The starting design was a nanobody that sat with all three CDR loops against a START-like domain-containing protein from Bacteroidota.

Target sequence: MKGSGRNERKVELEYQVNTSPGVLFKRLSTPSGLSEWFANDVNLAGNVFTFMWDGDSKKAELVDKKENKFVRFRWISDKNEAQHHFAFKVTRDELTGEVSLTVTEEINEEEDIDEVISLWNYQIGELKRLIGA

Starting nanobody: QVQLQESGGGLVEAGGSLRLSCLGSGLSSSILVRGWFRQAPGKEREFVASIFTVDDSTNYADSVKGRFTISRDNAKNTVYLQMSSLKPEDTAVYYCAGRPPHIWAVWGQGTQVTVSS

Here is the predicted structure of the unmutated complex.
Amino acid sequence: MKGSGRNERKVELEYQVNTSPGVLFKRLSTPSGLSEWFANDVNLAGNVFTFMWDGDSKKAELVDKKENKFVRFRWISDKNEAQHHFAFKVTRDELTGEVSLTVTEEINEEEDIDEVISLWNYQIGELKRLIGA
Amino acid sequence: QVQLQESGGGLVEAGGSLRLSCLGSGLSSSILVRGWFRQAPGKEREFVASIFTVDDSTNYADSVKGRFTISRDNAKNTVYLQMSSLKPEDTAVYYCAGRPPHIWAVWGQGTQVTVSS
């Protein structure tokens, strides 16, 4: 079932992750953390992350961050693509202690929303296995 | 080093069929999607079809739906594009590609498909 992402140029996905916000946030916001699940390798120079997959790479600028709360990136492209953002948001229910991860990504007209959702579901599944959640 | 190799392109009459093959070698497990793109002279490269290697679900550009079928043979590390009911506007260089998340990172050299009227 497609949620709010149907016919929109943006996906927003929420996952329950059974871990502390700090453990989760390190995997979302640091080169070493992201290299464990998001990309094969990750380098950081200044505020620019370079994510590497199979001998090619894609760069993103860290544009906003609040420790243990969220991190927002902007894809950098030398093509005439819009400057699309993606973000991770960590929330904790103060009554139950349950931790949620919200993934947001802006997508271009040629990208299939269902495919993007499937890829995020796979990647977040790998993250949860990594951290035992 | 070339990790994807297309074959099967050629000249075909309108209404005909053609099957493209894309042999992969040395591909990492992070290649979750295999697909086809095409580029006609003077135009930007456009998406044609893709297959998600986890569950074999497929996606097609509207211009080819019902006429083209993507499939794969995991044992041979090969992806196919079966093209039917070909039209002159399908004339292009066809590229196969592999996608880890967020980027189409691996590309073949391309194979020419020419559809005569």

Residues are numbered sequentially along each chain, not by an antibody scheme. No affinities were measured, and every structure and outcome here is a prediction.

On a target helix, binder Leu32, Val33, Phe52 and Val54 covered the stretch from Glu115 to Tyr122, while binder Arg99 formed salt bridges with Glu111 and Glu115. In CDR3, His102 nestled among the target's Phe38, Trp53, Trp75 and Trp120, with Pro100 and Ile103 also against Trp53.

The first step, S28T in CDR1, left predicted affinity about unchanged. Serine had rested against target Asp54 and hydrogen-bonded to it. Threonine kept the bond without the packing, so its hydroxyl apparently served equally well. The starting design remained the current lead.

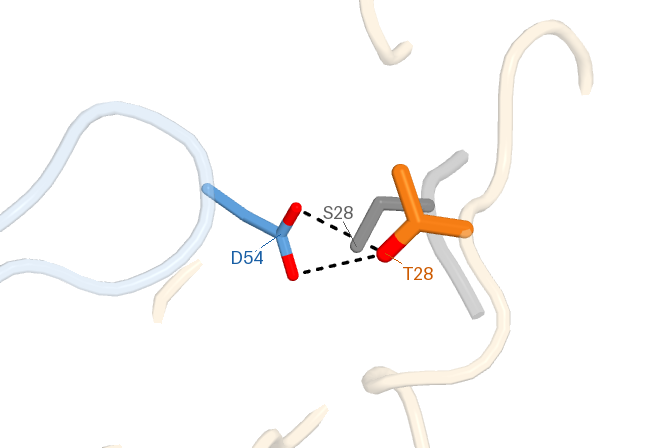
S28T beside target Asp54, with the old side chain in gray, the new one in orange and the target residue in blue. The close-ups each come from a single predicted structure, whose polar contacts are dashed; only those that persist from model to model count as bonds in the text.

With S50K in CDR2 and P101L in CDR3, the design ranked far lower. Ser50 had hydrogen-bonded to target Glu115 and Pro101 had touched target Gln123, but the variant could not be placed reliably. Lysine might have been too long despite its complementary charge, although the pair did not isolate either mutation.

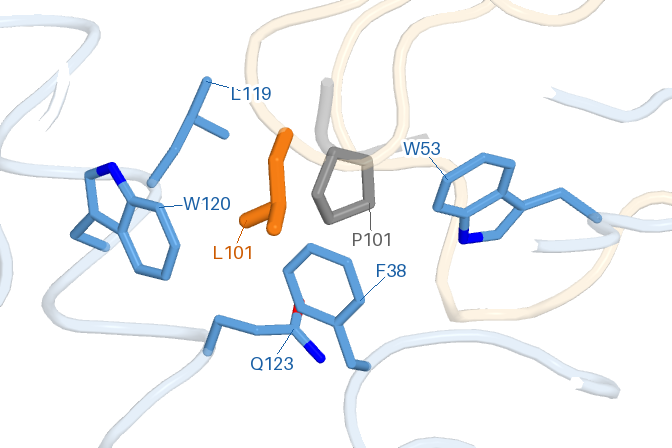
P101L among target Phe38, Trp53, Leu119, Trp120 and Gln123.

S50P alone decreased predicted affinity sharply, and no dependable binding mode emerged. Proline lacks the hydroxyl that had engaged target Glu115, and its ring may also have distorted the backbone at the base of CDR2.

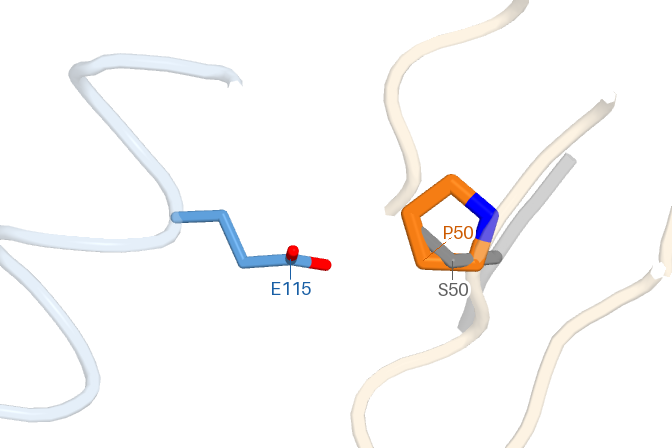
S50P near target Glu115, with the variant laid onto the earlier design's pose.

The CDR2 pair T53L and V54P ranked higher and became the current lead. Neither threonine nor leucine at binder position 53 touched the target consistently, and Pro54 lay against target Tyr122 as valine had. The contacts therefore did not explain the gain. A stiffer loop was one possibility, but neither mutation could be credited alone.

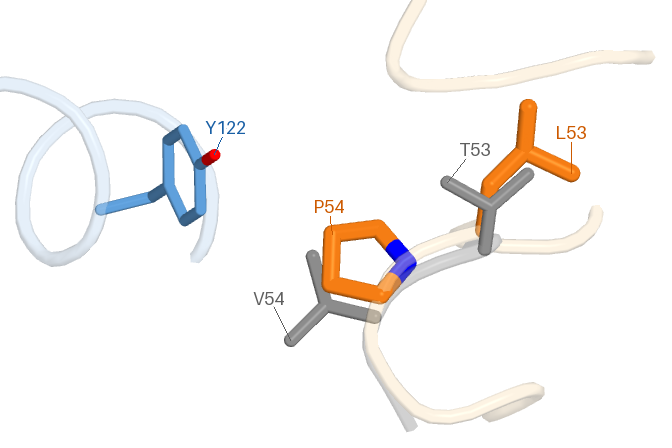
T53L and V54P with target Tyr122.

R99W in CDR3 was far inferior by the score. Arginine had paired its charge with target Glu111 and Glu115 while leaning on Leu119. Tryptophan offered nonpolar surface but no charge, and the complex became uncertain, suggesting that this acidic patch needed a positive partner.

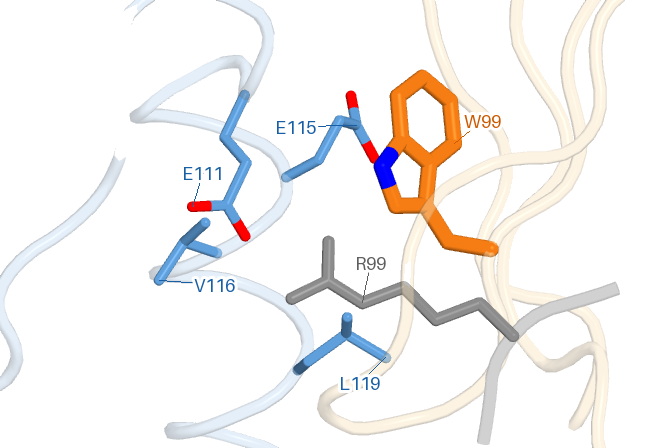
R99W with target Glu111, Glu115, Val116 and Leu119.

Predicted affinity decreased with S28L. In the current lead, serine lay against target Asp54, whereas leucine only grazed it. A new contact between binder Ile103 and target Asp56 did not compensate. A larger, nonpolar side chain was probably a poorer neighbor for the carboxylate than serine or threonine.

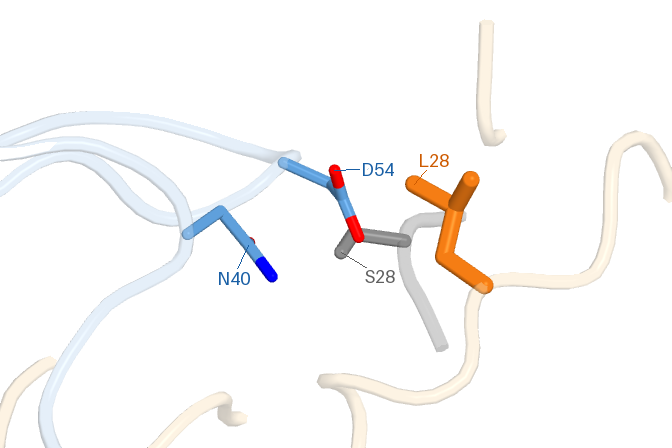
S28L near target Asn40 and Asp54.

Combining S28H with R99N gave a design that ranked far worse. It had no trustworthy placement, so the fate of the contact with target Asp54 was unknown. Asparagine, short and neutral, could not reproduce arginine's salt bridges to target Glu111 and Glu115. That explanation agreed with R99W, though histidine may have contributed.

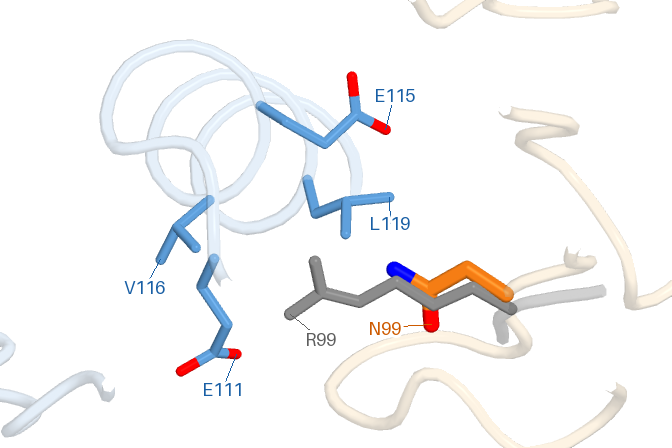
R99N with target Glu111, Glu115, Val116 and Leu119.

I103F in CDR3 increased predicted affinity and was carried forward. Isoleucine had contacted target Trp53 and Lys58; phenylalanine kept both and also reached Asp56 and Ser57. Its broad, flat ring appeared to cover this strand surface more fully, a reminder that polar residues also offer backbone and methylene groups for packing.

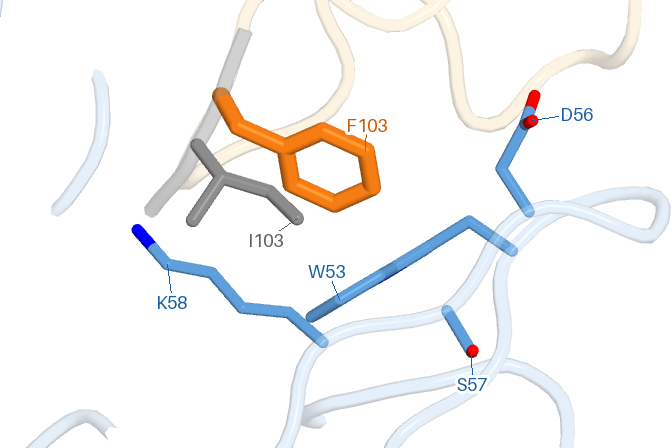
I103F against target Trp53, Asp56, Ser57 and Lys58.

The next step joined S28G and L32F in CDR1, and it ranked far lower. Glycine gave up the hydrogen bond that Ser28 made to target Asp54 in this lead and scarcely met that residue, although the backbones of binder Ser29 and Ser30 now bonded to it. Phe32 touched target Leu119 and Tyr122 just as leucine had. A looser loop or an awkwardly fitting ring could have been responsible, but the contacts did not settle which.

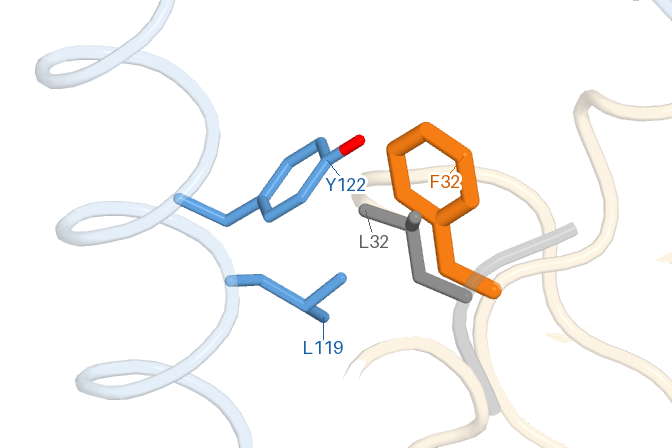
L32F beside target Leu119 and Tyr122.

S30V in CDR1 together with A105L in CDR3 brought a large decrease in predicted affinity. Ser30 had hydrogen-bonded to target Asn40 and rested on Trp53, while Ala105 lay against target Asp56. The variant's position on the target was unresolved. Losing the hydroxyl, crowding the aspartate with leucine, or both might have accounted for this.

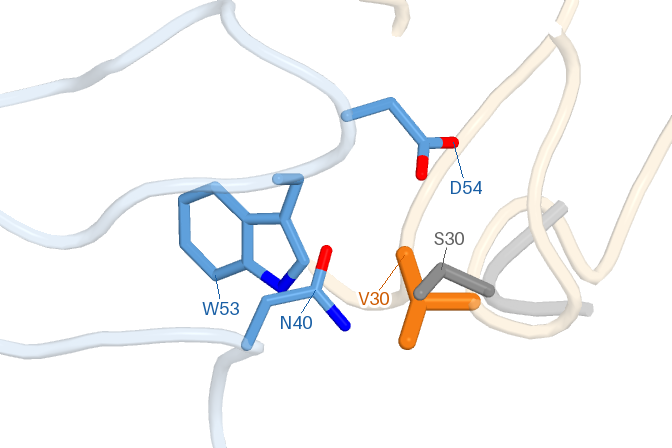
S30V with target Asn40, Trp53 and Asp54.

P100Y in CDR3 was far superior by the score and became the current lead. Proline had touched only target Trp53. Tyrosine retained that contact, extended across target Asp54 and Asp56, and hydrogen-bonded to both, while binder Ser28 ceased to pack against Asp54. An aromatic ring bearing a hydroxyl seemed well matched to a tryptophan bordered by acidic residues.

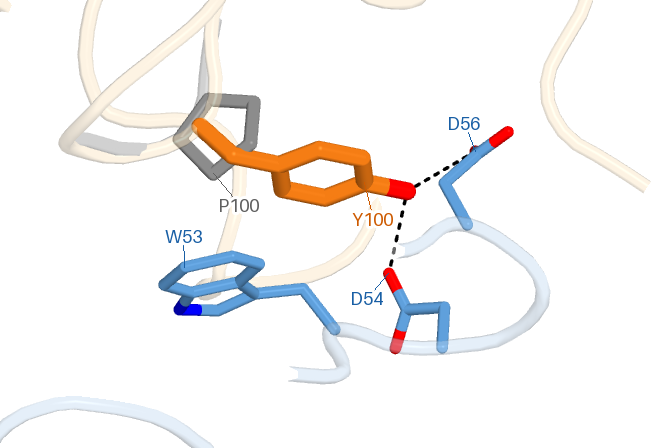
P100Y with target Trp53, Asp54 and Asp56.

When S29P in CDR1 was paired with A105S, the ranking held about level, and neither was kept. Ser29 had made no consistent contact, and proline merely brushed target Asp54. Ser105 replaced alanine's packing on target Asp56 with a hydrogen bond. Binder Ser28 gained packing on Asp54 and Ser30 a hydrogen bond to it, but Tyr100 lost its bonds to both aspartates and its packing on Asp54. The gains and losses apparently cancelled.

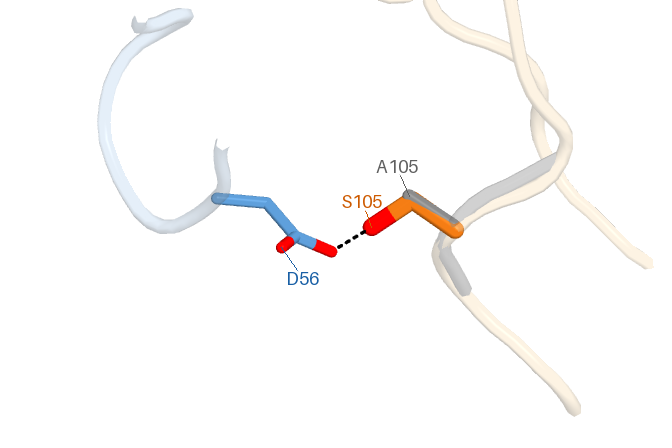
A105S beside target Asp56.

S29P by itself also made no appreciable difference to predicted affinity, leaving the lead in place. Proline again skimmed target Asp54, which again exchanged its contacts with binder Tyr100 for ones with Ser28 and Ser30. This time Tyr100 kept its bond to target Asp56. The comparison suggested that proline caused the rearrangement at Asp54, whereas Ser105 had competed for Asp56.

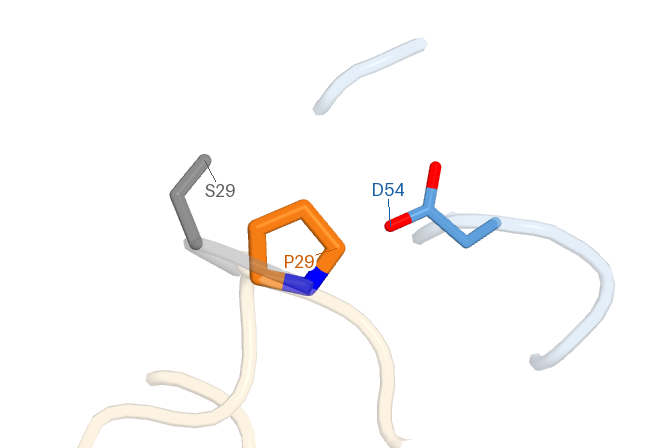
S29P near target Asp54.

The mutation P101F ranked worse. Proline had contacted target Trp53 and Gln123, and phenylalanine added Phe38, Leu119 and Trp120. However, the binder's neighboring His102 lost both its packing and its hydrogen bond with Gln123, bonding to target Glu105 instead. The new ring probably intruded on a site that histidine already filled well, so broader contact brought no net benefit.

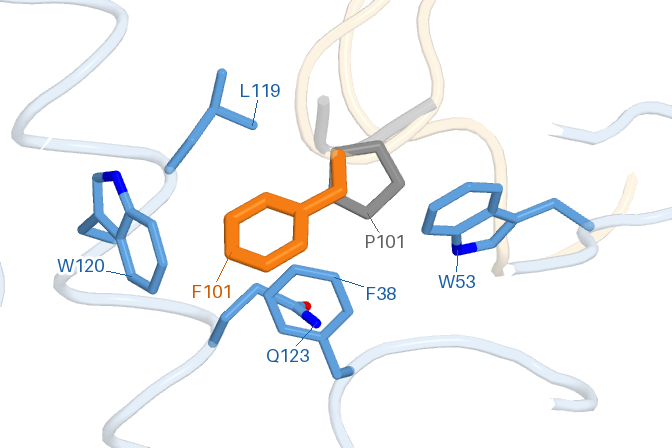
P101F among target Phe38, Trp53, Leu119, Trp120 and Gln123.

Y100N decreased predicted affinity. Asparagine still touched target Trp53 but lost all of tyrosine's contacts with Asp54 and Asp56. Although binder Ser28 regained its packing on Asp54, Pro101 parted from Trp53, and His102 lost its backbone hydrogen bond to target Lys58 and its packing on Gln123. Polarity alone seemed insufficient without tyrosine's reach and ring.

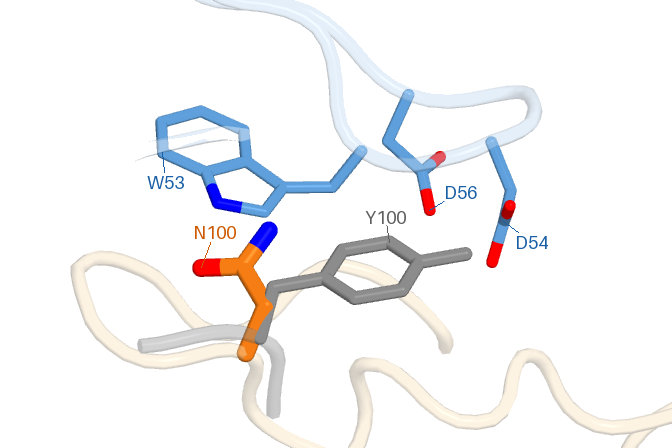
Y100N with target Trp53, Asp54 and Asp56.

The best design overall carried T53L, V54P, P100Y and I103F. It ranked far higher than the starting nanobody, and its interface was predicted with confidence.

Final nanobody: QVQLQESGGGLVEAGGSLRLSCLGSGLSSSILVRGWFRQAPGKEREFVASIFLPDDSTNYADSVKGRFTISRDNAKNTVYLQMSSLKPEDTAVYYCAGRYPHFWAVWGQGTQVTVSS

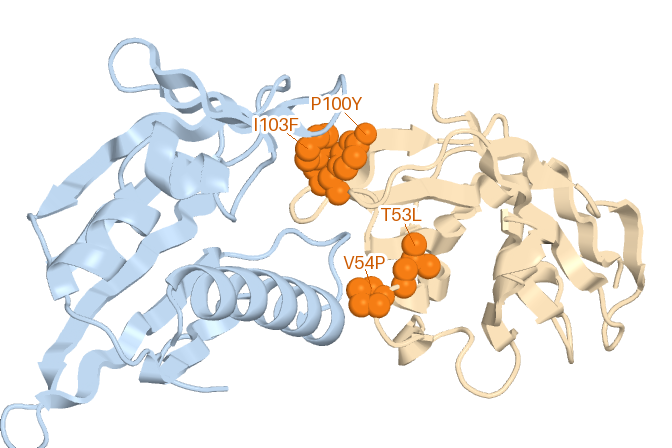
The whole final complex, with the target in pale blue, the binder in pale orange and the side chains from T53L, V54P, P100Y and I103F as orange spheres.

The predictions favored a binder whose CDR3 matched a mixed aromatic and acidic surface. Binder Tyr100 and Phe103 laid rings around target Trp53, with the tyrosine also bonding to Asp54 and Asp56. His102 occupied the target's aromatic cluster, apparently helped by a compact Pro101, and Arg99 supplied a long, positive side chain for target Glu111. Along the target helix, nonpolar binder residues Leu32, Val33, Phe52 and Pro54 covered Leu119 and Tyr122, with Pro54 favored as a pair with Leu53. Small hydroxyl-bearing residues at binder positions 28, 30 and 50 suited target Asp54, Asn40 and Glu115, respectively.

The changes to avoid, by these predictions, were neutral replacements for Arg99, proline at 50, leucine at 28, a bulky ring at 101 and a short side chain at 100. The pairs S50K with P101L, S28G with L32F, and S30V with A105L were also disfavored. Added bulk was best placed at the edge of the target's Trp53 patch, where it could reach new partners without displacing the binder's His102.